Target, adenosylcobinamide kinase from Eubacteriales: MGRLTLVTGGARSGKSTFAEKLVASFGDNICYIATSIPFDEGMIDRIKKHKEQRPSDWDTLEAYEDIHLHIAKRTGNYDAYILDCITLLVTNLMFKDMPDYDTLDFDGIEGIERMIAEQIDLMVQAMRLADDNVVLVTNEVGLGIVPENKIARVYRDIAGRVNQQLGNLCDDVYLVVCGQAMHIKKGEVIG

Starting minibinder, 65 residues: SAYKDDVEEAQRLIDDPSVSPANKKKAKMAKQLFLILRELVEQAPEKEGELAEIAYAYVDYVENN

Co-folded model of the target and the binder:
Amino acid sequence: MGRLTLVTGGARSGKSTFAEKLVASFGDNICYIATSIPFDEGMIDRIKKHKEQRPSDWDTLEAYEDIHLHIAKRTGNYDAYILDCITLLVTNLMFKDMPDYDTLDFDGIEGIERMIAEQIDLMVQAMRLADDNVVLVTNEVGLGIVPENKIARVYRDIAGRVNQQLGNLCDDVYLVVCGQAMHIKKGEVIG
Amino acid sequence: SAYKDDVEEAQRLIDDPSVSPANKKKAKMAKQLFLILRELVEQAPEKEGELAEIAYAYVDYVENN
């Protein structure tokens, strides 16, 4: 199975720069997983024309849900994948059916979080079955002031629990602070 | 205070009776993204721009369609 790495850090930590260097170290054939917000086709076209943010040599997979199916179709095609970032994926999944969080009750929010956790589990299972390396970038969400609005609190709580889930599932976890990567979980290397 | 004017603009579109129900959904999405952006300005400023472009695209679409 390929090697799964989680990279986390705060604002302006250098986590994306570190993650991009790490994923590029696995080879030249890299796939970037872009976690788009769910749009109709007219809006997707308008947004695509304005985005230019990553190394031009990398392939791009645009997905906001069922990433496990997209990975399965591409097994063996790449030296590594990079997903930047998990918190955008969480945002996409929170809005996939365009719920009104102002009116949603606790059971509705719990159901959304359960669906998100399942999507994360399925994604990791597919990555485990792939013979490729994967770098996942996330954001540290627990260190700031508690938000005053409901949707930001729901987002922060779900993203925090997804980060814990991924920290448990990945082989390696890096915390990036002041441009320096700290290897806080080290998985065993076979071979 | 970050994105306060943007949240208010999205709310005006939500409240506009001339905006179709489908476009009200897009305005609600923009409002909710701006509220998350207020949280992200501290956590992931390098991704703030990407999410902000998406939120503004929803507003622009509603205003022009």

The site on the target combines helices and loops. It includes nonpolar side chains such as Phe39, Phe95, Ile151 and Tyr155, and polar ones such as Lys15, Ser16, Asp84 and Asn139. All structures here are models, so every effect on binding is a prediction rather than a measurement.

Each design is compared with the parent sequence, the best one so far. The first parent is the starting minibinder, which the modeling cannot place reliably on the target.

## Design 1: Tyr61Leu

Tyr61Leu leaves predicted binding unchanged. An aromatic side chain in the binder's third helix becomes aliphatic, and the binder still lacks a dependable pose.

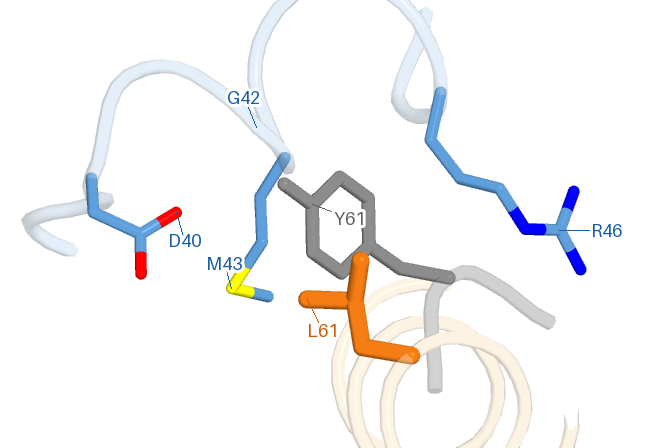
Tyr61Leu with target Asp40, Met43 and Arg46, showing the old side chain in gray, the new one in orange and the target's residues in blue. Dashes in these pictures mark polar contacts in a single prediction; the discussion ignores those that don't recur across predictions.

## Design 2: Pro45Phe

Pro45Phe is predicted to be harmful. Proline often suits the start of a helix, here the binder's third, so replacing it may cost stability. With both poses uncertain, contacts cannot explain the result.

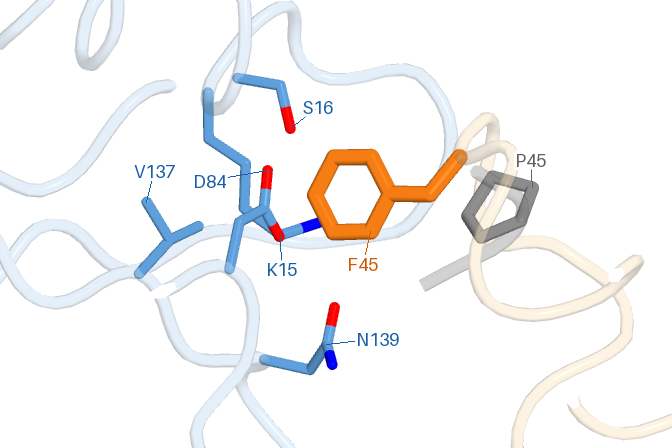
Pro45Phe with target Lys15, Ser16, Asp84 and Asn139, the old binder superimposed on the new pose.

## Design 3: Tyr61Asn

Tyr61Asn makes no appreciable difference to computed binding. A small polar side chain does no more than leucine to settle the binder on the target.

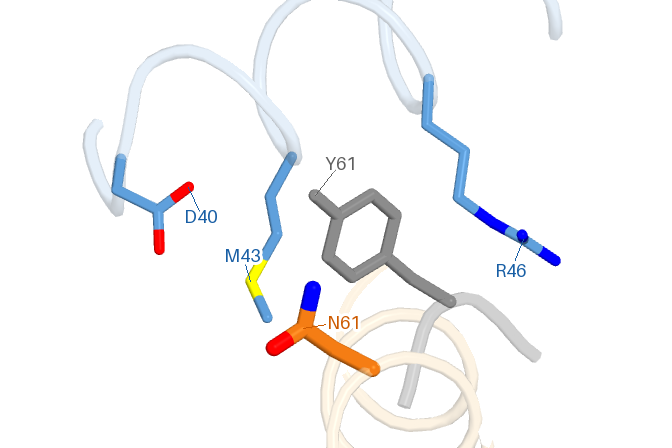
Tyr61Asn with target Asp40, Met43 and Arg46.

## Design 4: Glu39Lys

Glu39Lys underperforms in silico. It reverses a charge in the binder's second helix while keeping a long, flexible side chain. Neither version docks convincingly, so the cause is unclear.

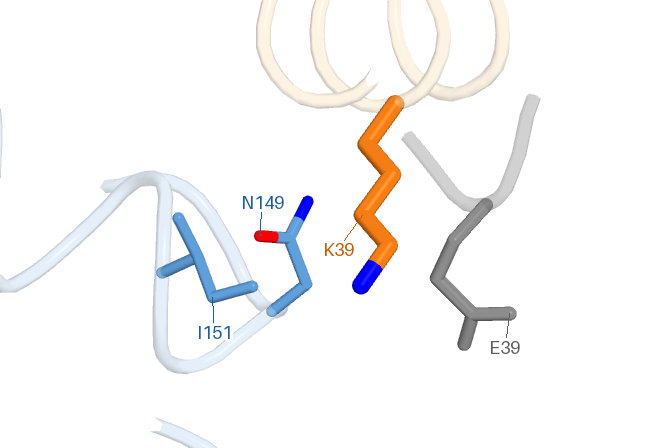
Glu39Lys with target Asn149 and Ile151, the old binder superimposed on the new pose.

## Design 5: Leu33Met

With Leu33Met, predicted binding is unchanged. One hydrophobic residue replaces another in the second helix, and the binder's placement remains unresolved.

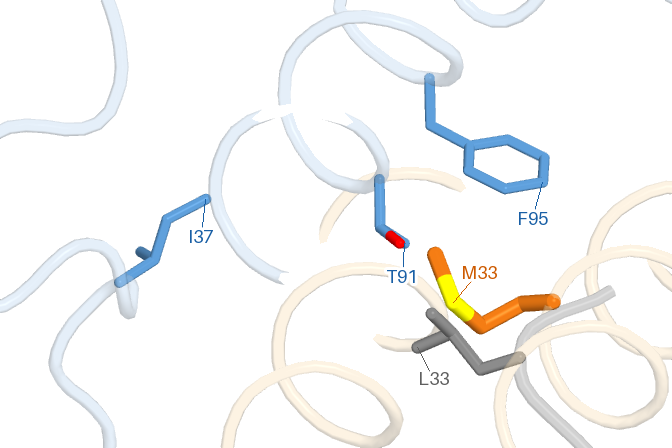
Leu33Met with target Ile37, Thr91 and Phe95.

## Design 6: Glu39Val

Glu39Val greatly improves predicted binding. The binder now has a defined pose, with Val39 resting against target Pro147, Ala152 and Tyr155. This patch is largely nonpolar, and burying a charge there would mean stripping away its water. That may explain why compact, hydrophobic valine suits it better than either glutamate or lysine. This design becomes the parent sequence.

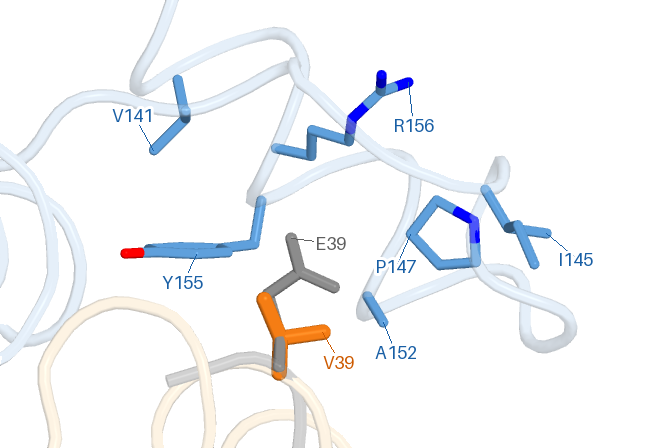
Glu39Val with target Val141, Pro147, Ala152 and Tyr155.

## Design 7: Gln43Phe

Gln43Phe is predicted to be harmless, but brings no gain. At this second-helix position, both residues lie against target Val141 and share a backbone hydrogen bond with target Asn139. The ring finds no new partner, and binder Val39 loses contact with target Tyr155. Gln43 stays.

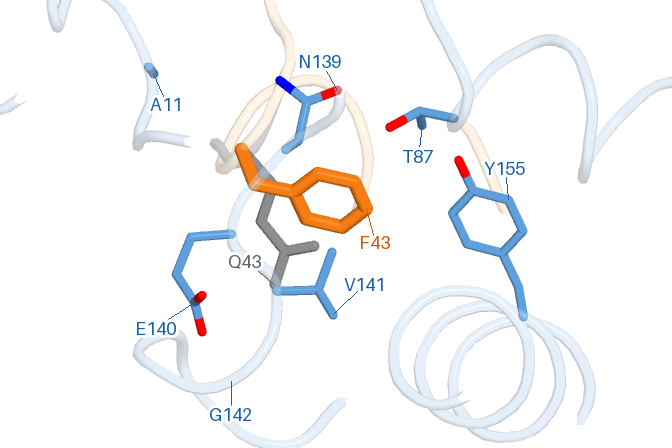
Gln43Phe with target Asn139, Val141 and Tyr155.

## Design 8: Glu42Tyr

Computed binding holds steady with Glu42Tyr. Either side chain, projecting from the second helix, only grazes target Ala11. Elsewhere, binder Lys47 gains a salt bridge to target Glu52, while binder Glu50 approaches that same negative charge, and the two effects may cancel. The edit is not kept.

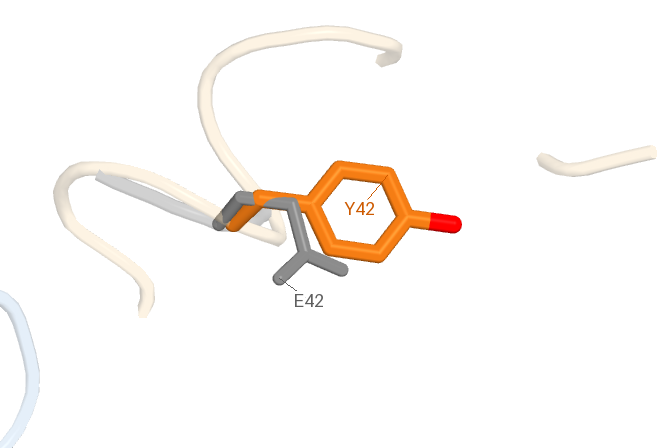
Glu42Tyr, with no target residue near enough to be drawn.

## Design 9: Ile36Asp

Ile36Asp sharply reduces predicted binding. In the parent, Ile36 reaches from the second helix into a hydrophobic cluster formed by target Phe95, Ile151 and Tyr155. With aspartate, the binder no longer has a reliable pose, probably because a carboxylate cannot replace that packing and is costly to bury.

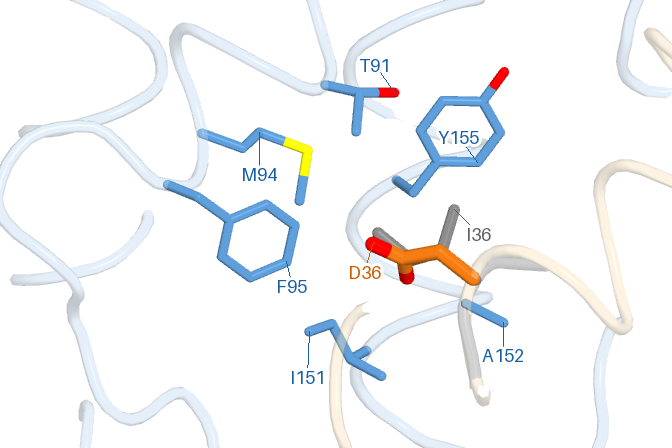
Ile36Asp with target Phe95, Ile151 and Tyr155, the variant superimposed on the parent's pose.

## Design 10: Tyr58Phe

With Tyr58Phe, computed binding goes down steeply. Tyr58, in the third helix, contacts target Asp40 and Met43 and hydrogen-bonds to the Asp40 backbone. Phenylalanine lies against target Phe39 and Met43 but has no hydroxyl to make that bond, which suggests the bond matters in this parent.

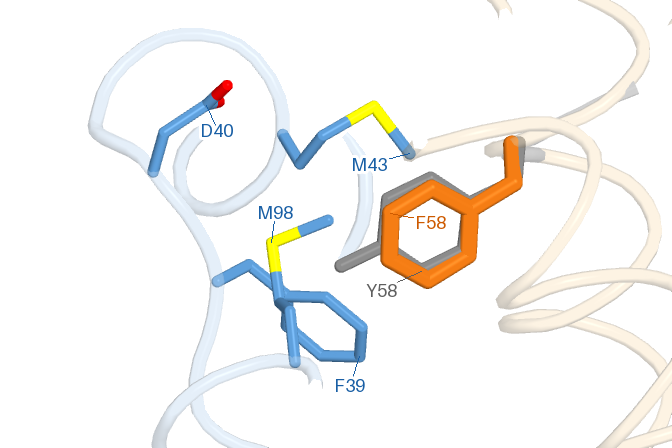
Tyr58Phe with target Phe39, Asp40 and Met43.

## Design 11: Lys25Glu

Predicted binding is reduced by Lys25Glu. Lys25, early in the second helix, leans on target Met98, whereas glutamate makes no lasting contact. Binder Met29 also loses target Phe39, and binder Val39 loses target Ala152. Lysine's longer hydrocarbon stem probably suits methionine better, and a negative charge may be unwelcome near target Asp97 and Asp100.

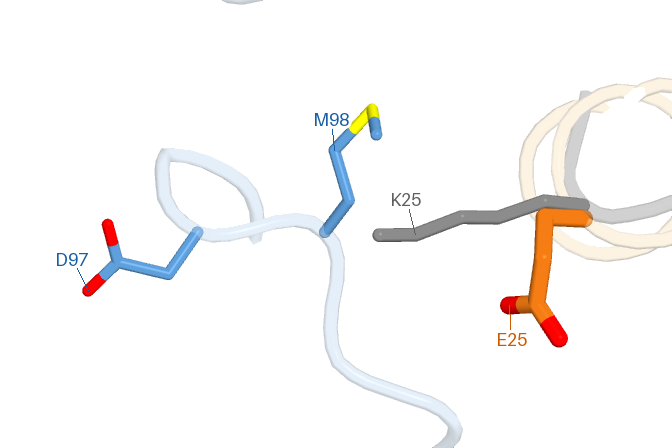
Lys25Glu with target Asp97 and Met98.

## Design 12: Lys47Tyr

Lys47Tyr is predicted to be helpful. Lys47, in the third helix, forms a salt bridge and a backbone hydrogen bond with target Asp84 and touches target Cys85. Tyrosine gives up the salt bridge but hydrogen-bonds to target Ser16 and Asp84, and its packing extends from Asp84 and Cys85 to Leu88 and Asn139. Meanwhile, binder Glu46 gains a hydrogen bond to the target Arg12 backbone, and binder Gln43 loses its bond with target Asn139.

A ring tipped with a hydroxyl appears to fit this partly polar, partly hydrophobic pocket better than a flexible cation does. The new parent sequence carries Glu39Val + Lys47Tyr.

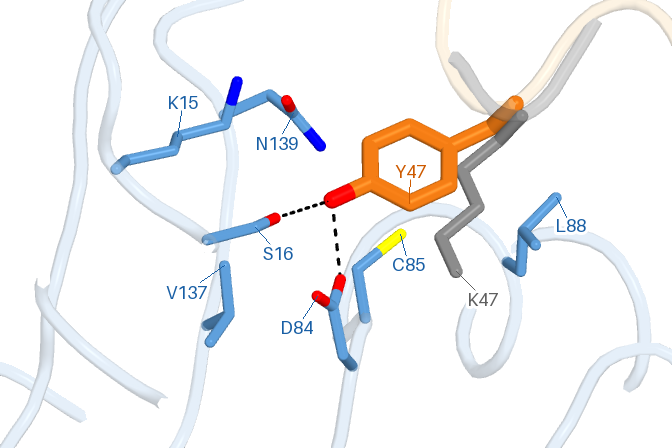
Lys47Tyr with target Ser16, Asp84, Cys85, Leu88 and Asn139.

## Design 13: Arg38Tyr

Arg38Tyr lowers computed binding. Arg38, in the second helix, has no persistent target partner, and tyrosine merely brushes target Asn149. Binder Glu46 loses its hydrogen bond to the target Arg12 backbone, so the cost may be indirect, although the local contacts do not show how.

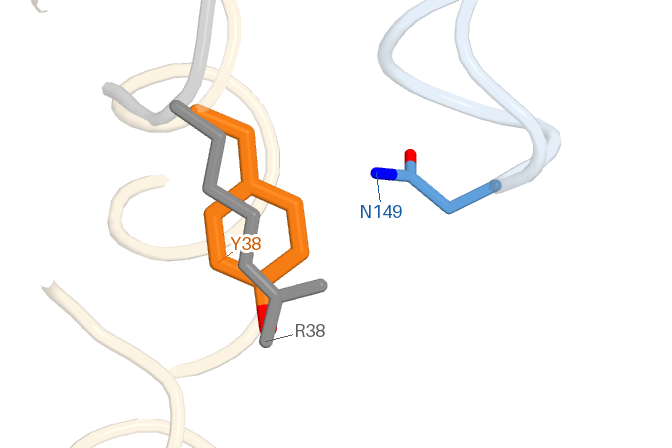
Arg38Tyr with target Asn149.

## Design 14: Tyr58Phe

Tyr58Phe, now made in the parent containing Tyr47, leaves predicted binding essentially unchanged. Here Tyr58 touches target Phe39, Asp40 and Met43 without the hydrogen bond seen earlier. Phenylalanine keeps the Phe39 and Met43 contacts, though binder Leu33 loses target Phe39. Comparison with design 10 suggests that the hydroxyl is valuable only when the pose gives it a partner. Tyr58 is retained.

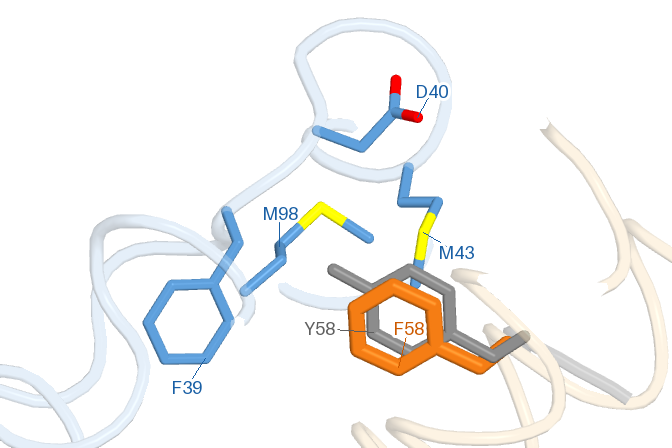
Tyr58Phe with target Phe39, Asp40 and Met43.

## Design 15: Ala44Asp

Ala44Asp underperforms badly in silico. Ala44, in the loop between the binder's second and third helices, sits against target Asn139. Aspartate keeps that contact, adds a hydrogen bond to it and forms a salt bridge with target Lys15, but also comes close to negatively charged target Asp84.

Binder Glu46 loses its links to target Lys15 and the Arg12 backbone, and binder Val39 loses target Tyr155, although binder Ile54 gains target Ile37. The new carboxylate seems to take Lys15 away from Glu46 while adding repulsion. A new salt bridge must be weighed against what it displaces.

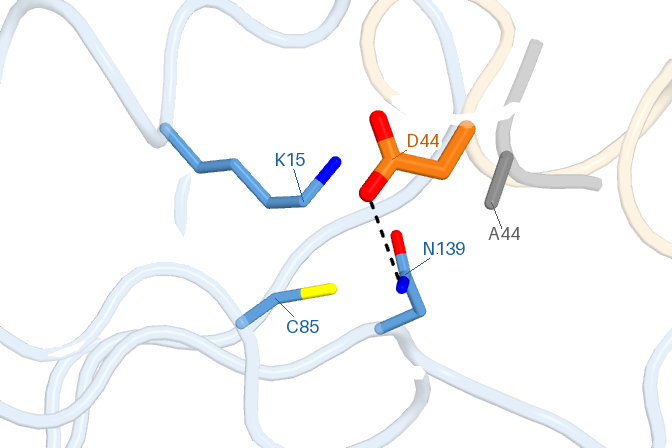
Ala44Asp with target Lys15, Cys85 and Asn139.

## Design 16: Leu35Ile

Computed binding goes up with Leu35Ile. Leu35, in the second helix, contacts target Asn149 and Ile151, and isoleucine keeps both while also reaching target Ala152. The two side chains are isomers, so the gain probably comes from shape, with branching nearer the backbone fitting this surface more closely. The edit is kept.

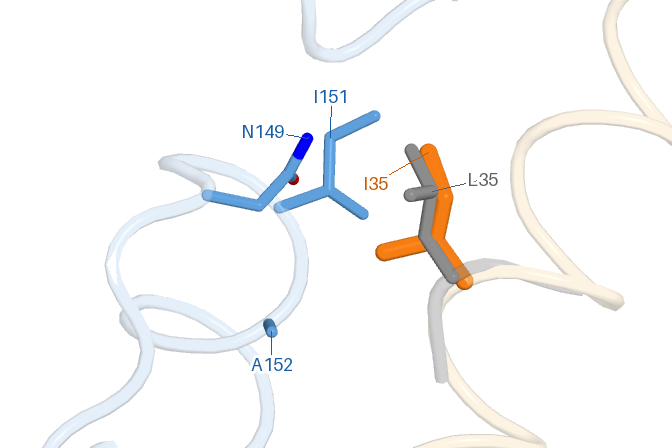
Leu35Ile with target Asn149, Ile151 and Ala152.

## The resulting binder

The best design overall carries Leu35Ile + Glu39Val + Lys47Tyr. It has a confidently modeled interface and far better predicted binding than the start.

Final sequence: SAYKDDVEEAQRLIDDPSVSPANKKKAKMAKQLFIILRVLVEQAPEYEGELAEIAYAYVDYVENN

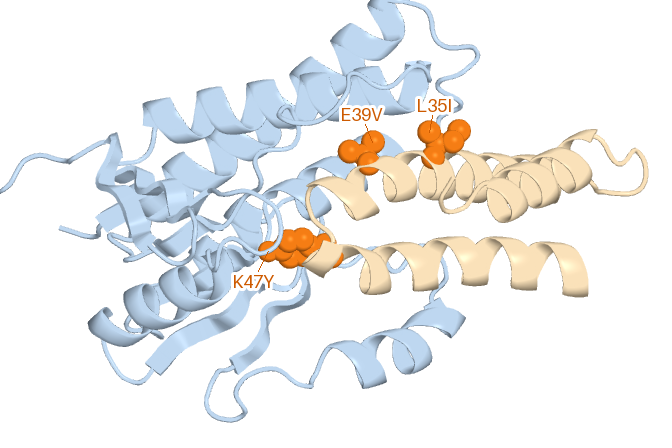
The final complex, with the target in pale blue, the binder in pale orange and the side chains that differ from the start as orange spheres.

The predictions favor a hydrophobic face on the binder's second helix. Ile35, Ile36 and Val39 together cover target Phe95, Ile151, Ala152 and Tyr155, and branched aliphatic side chains suit all three positions. Binder Met29, Leu33 and Leu40 extend this face, while Leu51, Ile54 and Tyr58 in the third helix cover target Thr91, Ile37 and Phe39.

In the more polar pocket, the models favor tyrosine at binder position 47, hydrogen-bonded to target Ser16 and Asp84. Nearby, a small, neutral residue at 44 appears to leave Glu46 free to engage target Lys15 and the Arg12 backbone. At the other end, binder Lys25 rests on target Met98, and Lys28 and Lys31 pair with target Asp100 and Asp102, though these salt bridges are not tested by any edit. Tyrosine is the safer choice at 58, where its hydroxyl can matter.

The predictions argue against a charge at binder position 39, an acidic residue at 25, 36 or 44, and added aromatic rings at 38, 42 or 43, where they find little new to touch.